An asparagine set among largely nonpolar neighbours on the target's helices was the most distinctive feature of this site. It offered hydrogen bonds on a surface that otherwise mostly invited greasy packing. The target was a FAS1 domain-containing protein from Scenedesmaceae, a family of green algae, and the chain studied may be one domain of it. The binder was a nanobody, a single antibody domain that reaches its target mainly through three loops, CDR1, CDR2 and CDR3.

Target sequence: MIMDAVAKDAATKAMLRLPLNVTAFVPTDTAFAKAAAKFGLGNDTSKLMANTCLLNALLKYHIMSPGMTQAKLATITSKNSMLVVSSTVNGATKTTAKVLKFKVEGNNIRVQGGATSATLGKIRNVVAGKGILHNVDHVLLPSANLTTLAQMTGCKVTL
Starting binder sequence: QVQLVESGGGLVQAGGSLRLSCAASGRTLDNFVVGWFRQAPGKERDIVAAINLLLDSTYYADSVKGRFTISRDNAKNTVYLQMNSLKPEDTAVYYCNAQQITFGYKGRESSWGQGTQVTVSS

In silico complex, binder last:
């Protein structure tokens, strides 16, 4: 974020505070390096970041409604993410929201995806408009198998 | 880098309507928040409406709720602002802004259009 632009342009600053009533789990840069390594890319995240289709699906997997603090996350066991995938069942197309699960671990929350889990980082409970942001130490993945992830999301994956 | 071109401004009588377009090139907008802002002479640039294109959520300033509608056409990579029941106080240069949703990724893209004048006569 460019601090001088924000200071001089209150209108752009307003975009960052839009009233999105969502919880977002924000992976660290090291979390993305771990994900690249898991897919055989070493620590090079550039190929993962260049796949816009997959990146957008993963962004949606890290977002859920409504905005929830850590304290509220401790009161639930699961929640639908914003990632909705299509499948064919009995010749009909069905859409399914991919689920995140939550587990209290000491004074922290474990966020469990289909293939990976993460814990909240030190930067958590960050209010952004009506939304709540939490850092997480791993990228949440609905599947560890790259072929399955591509089929699930409808993305063409060339990793 | 995403590039934005606004169009659709002009002179209209009070009570009339205009539709502004924000056409994007260089990048698809599917993971951007796009906002319409306006600036009257001697005033600050204020947010009017915004759409989160990843999540399909919208925002409207109180002064335009019920009169203005923000929308998208993914095939044309374009965001629109339909402005109905226009008032003289809506007179301003209208700007489109796009902010990429990256969750802290390096290289977040951000862009402004050059603006389009809207003048509402009484």
């Amino acid at each position: 974020m460019i601090m001088d632009a924000v200071a001089k342009d209150a209108a752009t600053k307003a975009m960052l505070r839009l009233p999105l009533n969502v919880t977002a789990f924000v992976p660290t840069d090291t979390a993305f390096a771990k994900a690249a390594a898991k897919f055989g890319l070493g620590n090079d995240t550039s190929k993962l970041m260049a796949n816009t289709c997959l990146l957008n699906a993963l962004l949606k997997y890290h977002i859920m409604s409504p905005g929830m603090t850590q304290a509220k996350l401790a009161t639930i066991t699961s929640k639908n993410s914003m990632l909705v995938v299509s499948s064919t069942v009995n010749g009909a197309t069905k859409t399914t929201a991919k689920v995140l699960k939550f587990k209290v671990e000491g004074n922290n929350i474990r966020v469990q995806g289909g293939a990976t889990s993460a814990t909240l980082g030190k930067i958590r409970n960050v209010v952004a408009g009506k939304g709540i942001l939490h850092n997480v130490d791993h990228v949440l993945l609905p599947s560890a198998n790259l072929t399955t992830l591509a089929q699930m999301t409808g993305c063409k994956v060339t990793l | 880098q995403v590039q934005l071109v606004e169009s659709g401004g002009g002179l209209v009588q009070a009570g009339g309507s205009l539709r502004l377009s924000c056409a994007a090139s260089g990048r698809t907008l599917d993971n951007f928040v796009v906002g319409w802002f306006r600036q009257a002479p001697g005033k600050e640039r204020d947010i009017v409406a915004a759409i989160n294109l990843l999540l399909d959520s919208t925002y409207y300033a109180d002064s335009v709720k019920g009169r203005f509608t923000i929308s998208r056409d993914n095939a044309k990579n374009t965001v629109y602002l339909q402005m109905n029941s226009l008032k003289p106080e809506d007179t301003a240069v209208y700007y489109c802004n796009a902010q990429q949703i990256t969750f802290g990724y390096k290289g977040r893209e951000s862009s402004w259009g050059q603006g389009t004048q809207v003048t509402v006569s009484s």

Residues were numbered sequentially along each chain, so the binder numbers do not follow an antibody numbering scheme. Structures and outcomes alike, whether gains, losses or no change, were computed and not measured in an experiment.

In the starting model, the binder's Asp30 and Asn31, both in CDR1, hydrogen-bonded to the target's Asn56. Around that polar point lay nonpolar contacts. Binder Leu54 in CDR2 packed against target Asn56, Leu59 and Lys60, while its neighbour Leu55 reached target Ile63 and Met82. Phe103 and Tyr105 in CDR3 covered target Leu59 and target Met49 and Leu55, respectively. Each variant below was compared with the parent sequence, meaning the best design up to that point.

The first variant carried two CDR1 mutations, asparagine 31 to aspartate and glycine 35 to leucine. It was predicted to be severely damaging, and the parent sequence was kept. In the parent, Asn31 both hydrogen-bonded to and packed against target Asn56, while Gly35 only grazed target Met15. The variant gave no reliable model of the complex, so its new contacts could not be read. The added negative charge and the added bulk are both plausible causes, but the pair could not be separated.

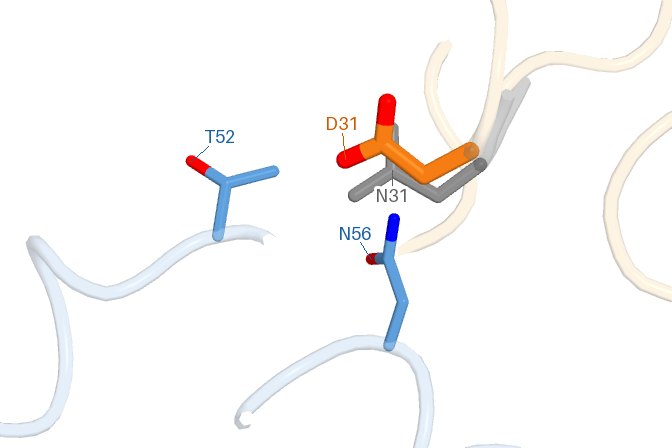
Asparagine 31 to aspartate, with the old side chain in gray, the new one in orange and target residues Thr52 and Asn56 in blue. Here and below, any dashes link polar atoms that lie close in one sampled model; a bond that most other predictions lack is treated as absent in the text.

The next variant changed neighbouring CDR2 residues: leucine 54 to glutamate and leucine 55 to threonine. Predicted binding was greatly reduced, and the parent sequence stayed in place. Leu54 had packed on target Asn56, Leu59 and Lys60, and Leu55 on target Ile63 and Met82. No trustworthy arrangement was found for the variant. Both mutations replaced nonpolar side chains with more polar ones, which probably suited this largely nonpolar patch poorly. A possible attraction between Glu54 and target Lys60 evidently did not rescue the prediction.

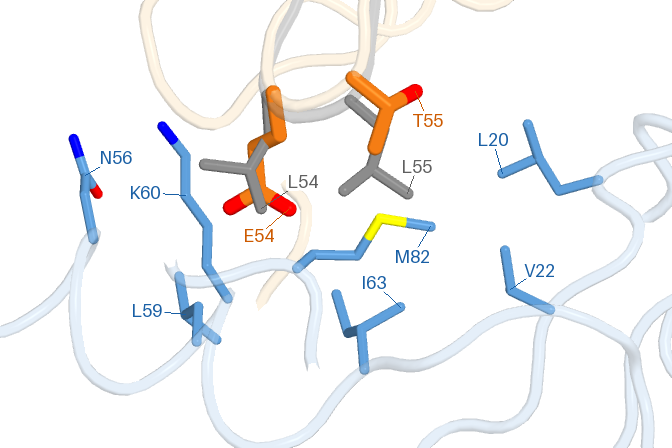
Leucine 54 to glutamate and leucine 55 to threonine, with the variant laid onto the earlier design's pose near target Leu20, Val22, Asn56, Leu59, Lys60, Ile63 and Met82.

Position 35 in CDR1 was then tested by itself, with glycine 35 to histidine. The variant came out behind in the prediction, so the parent sequence was unchanged. Gly35 had made only slight contact with target Met15, and His35 made no lasting contact at all. The binder shifted on the target. Its Val33 lost target Met15, and its Phe37 lost target Ala11 and Met15. Histidine is much larger than glycine, so a likely reading is that its bulk disturbed the neighbouring packing.

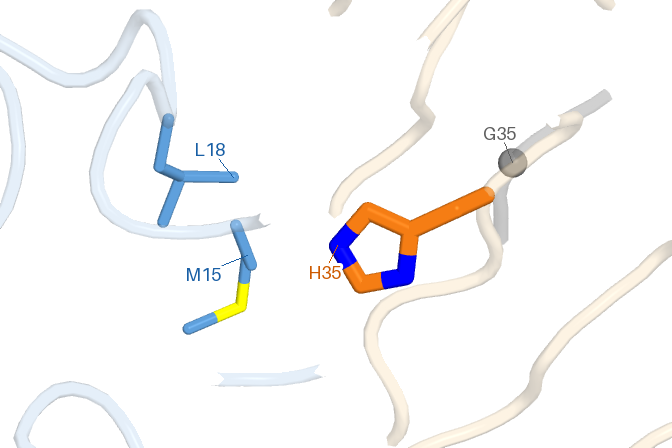
Glycine 35 to histidine, shown with target residues Met15 and Leu18.

Another variant combined tyrosine 59 to phenylalanine in CDR2 with asparagine 97 to glycine in CDR3. Predicted affinity decreased, and neither mutation was carried forward. Tyr59 had packed on target Leu18 and Pro19, whereas Phe59 only skimmed target Arg17 and Pro19. Position 97 touched target Met15 lightly both before and after. Elsewhere, binder Ser57 gained packing on target Leu20, but binder Ala50 lost target Leu18. Phenylalanine lacks tyrosine's hydroxyl group, which may have mattered at position 59, though the paired mutation leaves that uncertain.

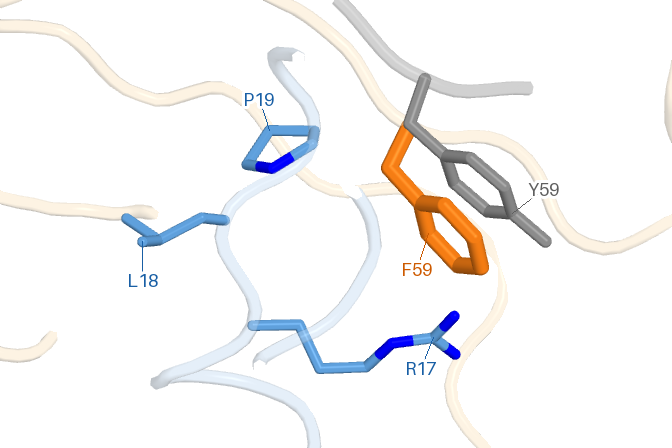
Tyrosine 59 to phenylalanine, shown with target residues Arg17, Leu18 and Pro19.

Two prolines entered CDR3 together: threonine 102 to proline and tyrosine 105 to proline. The pair was predicted to be advantageous, and this variant became the parent sequence. Thr102 had brushed target Leu59, and Pro102 had no lasting target contact. At position 105 the contacts moved from target Met49 and Leu55 to target Phe32, Thr45 and Met49. Proline's compact, nonpolar ring probably suited that pocket, although the prediction does not show how much each proline contributed.

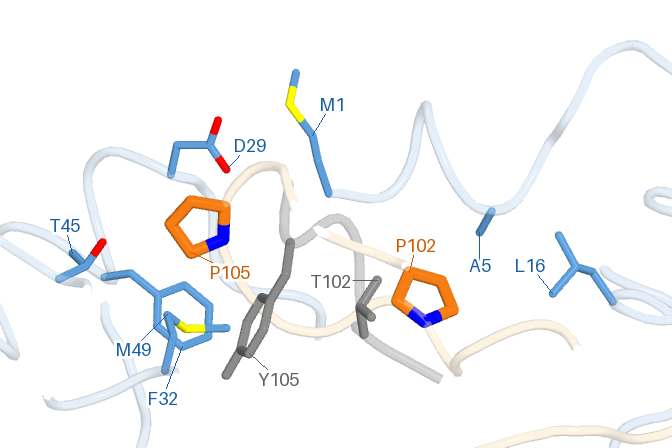
Threonine 102 to proline and tyrosine 105 to proline, shown with target residues Met1, Ala5, Leu16, Asp29, Phe32, Thr45 and Met49.

With both prolines in the parent sequence, the following variant joined aspartate 30 to leucine in CDR1 with proline 105 to arginine in CDR3. It was predicted to be strongly damaging and was set aside. Asp30 had hydrogen-bonded to target Asn56, while Leu30 packed on target Thr52 instead. Pro105 had packed on target Phe32, Thr45 and Met49, but Arg105 merely touched target Met1. Binder Ile101 also lost target Leu59. A nonpolar leucine side chain cannot replace a hydrogen bond, and a long, charged arginine was probably a poor match for the proline's site.

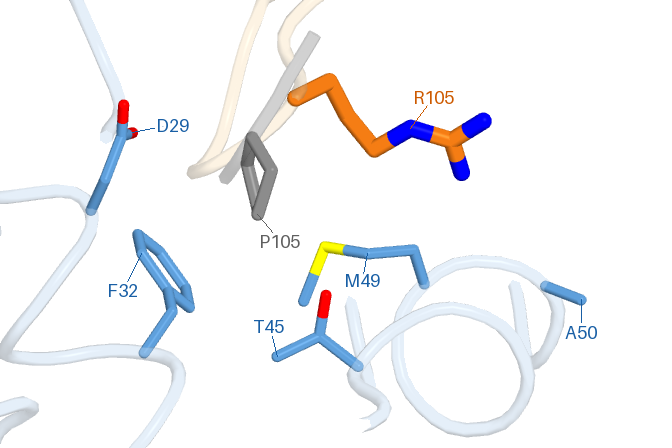
Proline 105 to arginine, shown with target residues Asp29, Phe32, Thr45, Met49 and Ala50.

In CDR2, one variant carried serine 57 to valine alone. Predicted binding was improved, and valine 57 joined the parent sequence. Ser57 had packed on target Leu20, and Val57 packed on both Leu20 and the adjacent target Pro19. Valine replaces a small polar side chain with a larger nonpolar one, which likely favoured these nonpolar neighbours. Because nothing else was changed, the predicted gain belongs to this mutation.

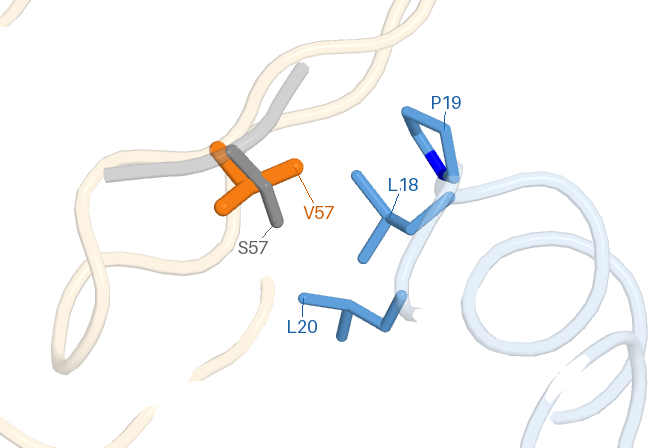
Serine 57 to valine, shown with target residues Leu18, Pro19 and Leu20.

Leucine 54 to proline in CDR2 was next paired with proline 102 to serine in CDR3. This variant fell far behind in the prediction, leaving the parent sequence as it was. Pro54 kept target Asn56 and Leu59 but lost Lys60. Pro102 had packed on target Ala5, while Ser102 only grazed target Ile2. Around target Asn56, binder Asp30 exchanged its earlier hydrogen bond for one from its backbone, and binder Asn31 lost its own, packing on target Thr52 instead. Binder Leu55 gained target Leu59, but Val33 lost target Leu18. Proline's shorter side chain may explain the lost reach at position 54, but not the whole decline.

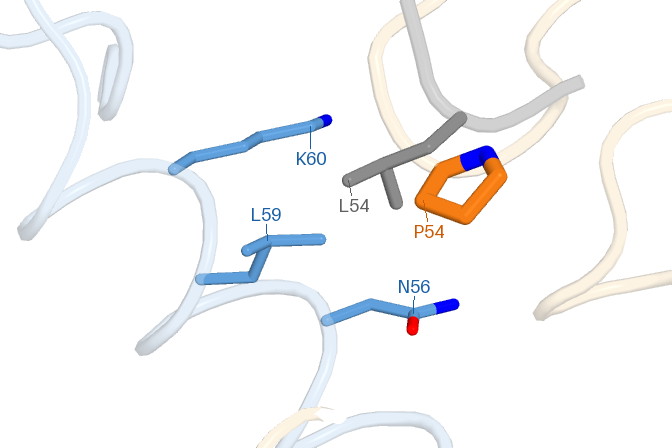
Leucine 54 to proline, shown with target residues Asn56, Leu59 and Lys60.

A further CDR3 variant combined proline 105 to methionine with serine 110 to glutamate. Predicted affinity decreased sharply, and the parent sequence was retained. Pro105 had packed on target Asp29, Phe32 and Met49, whereas Met105 made only light contact with Asp29. Ser110 had no lasting target contact, and Glu110 just touched target Ala11. The side chain of binder Arg108 also lost its hydrogen bond to the backbone of target Asp4. Methionine is nonpolar too, so nonpolar character alone was apparently not enough at position 105; its longer, more flexible side chain may have fitted less well.

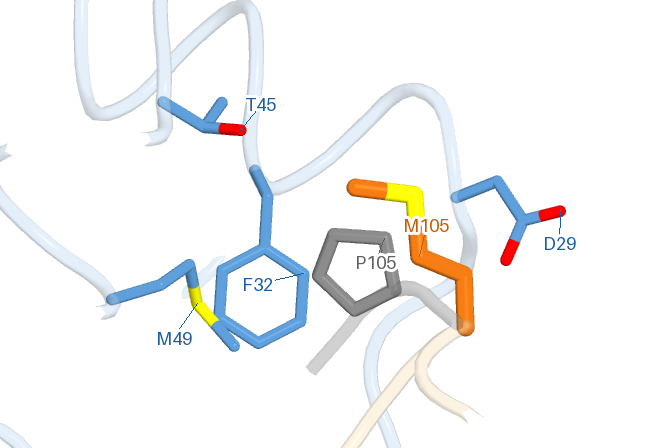
Proline 105 to methionine, shown with target residues Asp29, Phe32, Thr45 and Met49.

The next pair was aspartate 30 to serine in CDR1 and glutamate 109 to tyrosine in CDR3. It came out ahead in the prediction, and both mutations entered the parent sequence. Ser30 preserved the hydrogen bond to target Asn56, as a small polar side chain can. Position 109 had no lasting target contact before or after. Binder Phe37, a framework residue, gained packing on target Ala10. These contacts do not reveal which mutation produced the predicted gain.

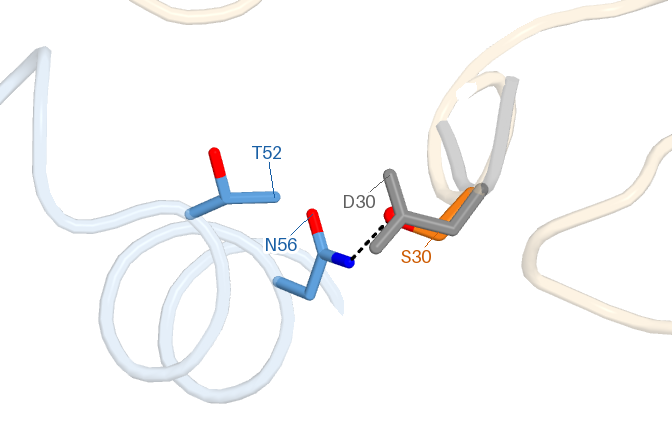
Aspartate 30 to serine, shown with target residues Thr52 and Asn56.

Leucine 54 to arginine in CDR2 was then combined with phenylalanine 103 to tyrosine in CDR3. Predicted binding was greatly reduced, so the parent sequence remained. Leu54 had covered target Asn56, Leu59 and Lys60. Phe103 had by now settled among target Pro27, Phe32, Leu55, Leu58, Leu59 and His62. The variant's position on the target could not be modelled reliably. Arginine's charge probably suited the leucine site badly, and tyrosine's added hydroxyl may have been unwelcome in the largely nonpolar pocket, but their effects were not separated.

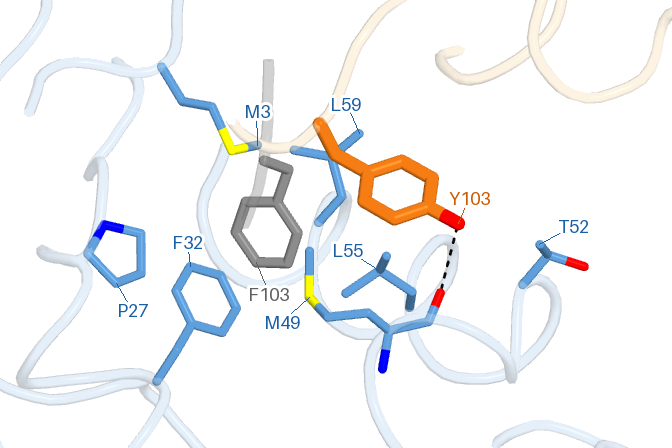
Phenylalanine 103 to tyrosine, shown with target residues Met3, Pro27, Phe32, Met49, Thr52, Leu55 and Leu59.

Another CDR3 pair was phenylalanine 103 to aspartate and proline 105 to tyrosine. It was predicted to be highly damaging, and neither mutation was kept. In the parent, Phe103 filled the pocket just described, and Pro105 packed on target Asp29, Phe32, Thr45 and Met49. Again, no dependable model of the bound variant emerged. A small, negatively charged aspartate would be expected to fill a largely nonpolar pocket poorly. The return of tyrosine at position 105 may also have contributed.

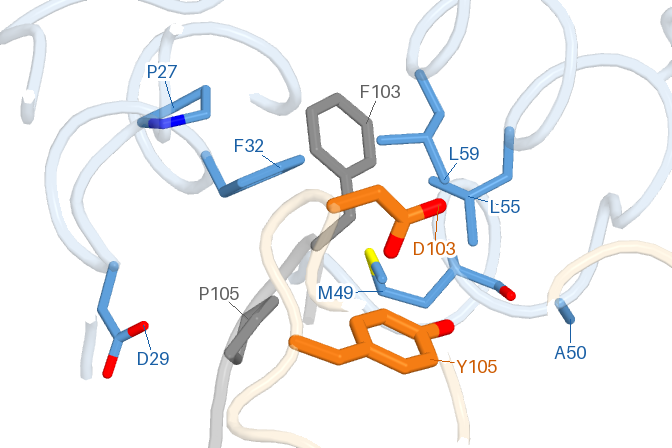
Phenylalanine 103 to aspartate and proline 105 to tyrosine, with the variant laid onto the earlier design's pose near target Pro27, Asp29, Phe32, Met49, Ala50, Leu55 and Leu59.

Larger side chains came next in CDR3, with proline 102 to tyrosine and glycine 104 to methionine. The variant was far behind in the prediction, and the parent sequence was unaffected. Pro102 had only brushed target Met15, while Tyr102 packed on target Leu20, Ala24 and Leu133. Gly104 had lightly touched target Met1, Asp29, Phe32 and Met49, and Met104 packed on target Ile2. The binder moved: Phe37 exchanged target Ala10 and Ala14 for Ala11 and Met15, Tyr59 gained target Pro19, and Val33 lost target Leu18. The added bulk probably forced this shift, showing that new contacts need not mean better predicted binding.

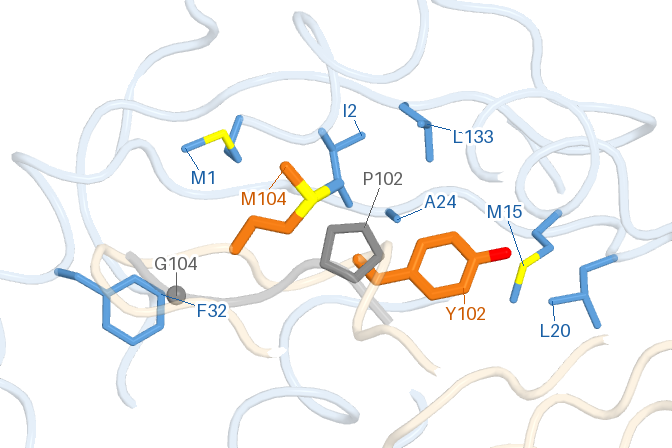
Proline 102 to tyrosine and glycine 104 to methionine, shown with target residues Met1, Ile2, Met15, Leu20, Ala24, Phe32 and Leu133.

Asparagine 52 to histidine in CDR2 was tried with proline 105 to serine in CDR3. Predicted affinity decreased greatly, and the parent sequence was kept. Asn52 had skimmed target Leu18 and Leu20, and His52 packed on Leu20. Pro105 lost its packing on target Asp29, Phe32, Thr45 and Met49, leaving Ser105 with a faint touch on target Ile2. The binder shifted, gaining target Leu20 at Val33 and target Pro19 at Tyr59. However, Ser30 and Asn31 both lost their hydrogen bonds to target Asn56, and Asn31 lost its packing there as well. Serine's small, polar side chain was probably a weak substitute for proline.

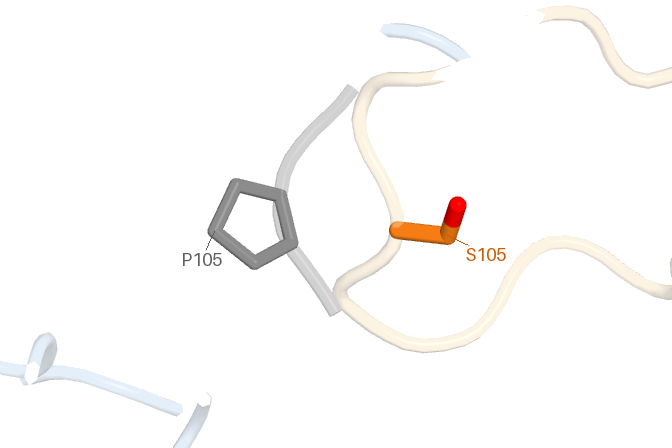
Proline 105 to serine, with the old binder laid onto the new pose and no target residue close enough to be drawn.

Two CDR2 mutations followed: isoleucine 51 to leucine and leucine 55 to phenylalanine. Predicted binding was reduced, and neither was adopted. Position 51 lightly touched target Leu18 before and after. Leu55 had packed on target Ile63 and Met82, and Phe55 kept both while adding Lys60. These contacts do not explain the decline.

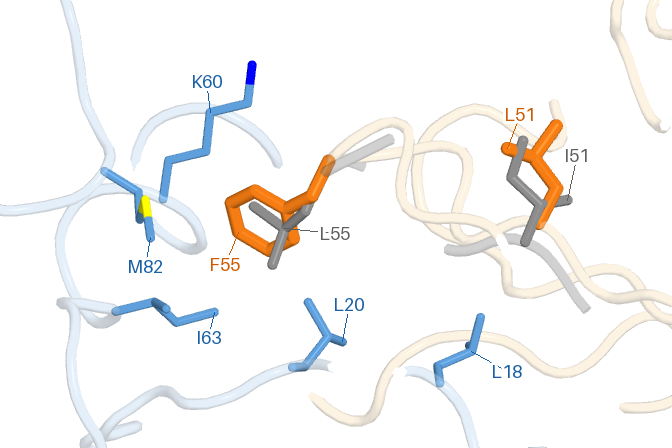
Isoleucine 51 to leucine and leucine 55 to phenylalanine, shown with target residues Leu18, Leu20, Lys60, Ile63 and Met82.

In CDR1, threonine 28 to glutamate was tested alone. The mutation was predicted to be tolerated, with binding essentially unchanged, and the parent sequence kept its threonine. Both Thr28 and Glu28 packed on target Thr52. Their shared contact fits the neutral result, suggesting that this position could accept a negative charge.

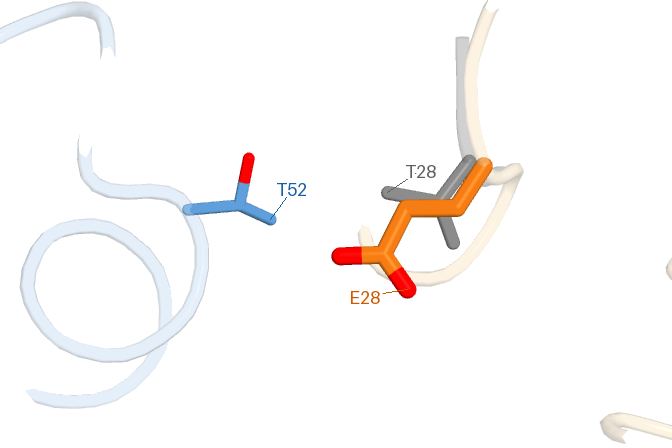
Threonine 28 to glutamate, shown with target residue Thr52.

The best design overall was therefore the parent sequence carrying serine 30, valine 57, proline 102, proline 105 and tyrosine 109. It was predicted to bind far better than the starting design, and its interface was modelled with confidence.

Final binder sequence: QVQLVESGGGLVQAGGSLRLSCAASGRTLSNFVVGWFRQAPGKERDIVAAINLLLDVTYYADSVKGRFTISRDNAKNTVYLQMNSLKPEDTAVYYCNAQQIPFGPKGRYSSWGQGTQVTVSS

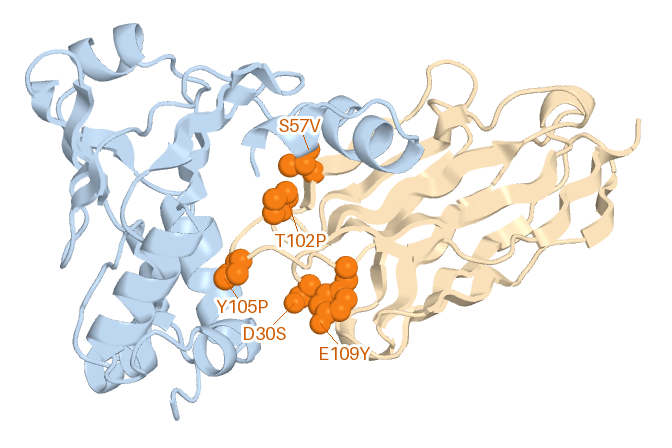
The whole final complex, with the target in pale blue, the binder in pale orange and the side chains that differ from the start as orange spheres.

What the predictions favored was a binder that satisfied target Asn56 while covering its nonpolar surroundings. Position 31 held asparagine in every design that came out ahead, and position 30 accepted either aspartate or serine, each able to hydrogen-bond. In CDR2, leucine 54 appeared important: glutamate, proline and arginine all fared much worse, though always alongside another mutation. Leucine 55 was also favored, with the same caution about paired changes. Valine 57 had the clearest support, because it was tested alone and extended nonpolar packing onto target Pro19.

In CDR3, the predictions favored phenylalanine 103 in its largely nonpolar pocket and compact proline 105 beside target Phe32 and Met49. Arginine, methionine, tyrosine and serine at position 105 all appeared in much poorer variants, but never alone. Glycine 35 was best left small, since histidine alone reduced predicted binding. The main things to avoid were charge in the leucine 54 and phenylalanine 103 sites, bulk at glycine 35, and changes that shifted the binder away from its contacts with Asn56. By contrast, position 28 had room for change.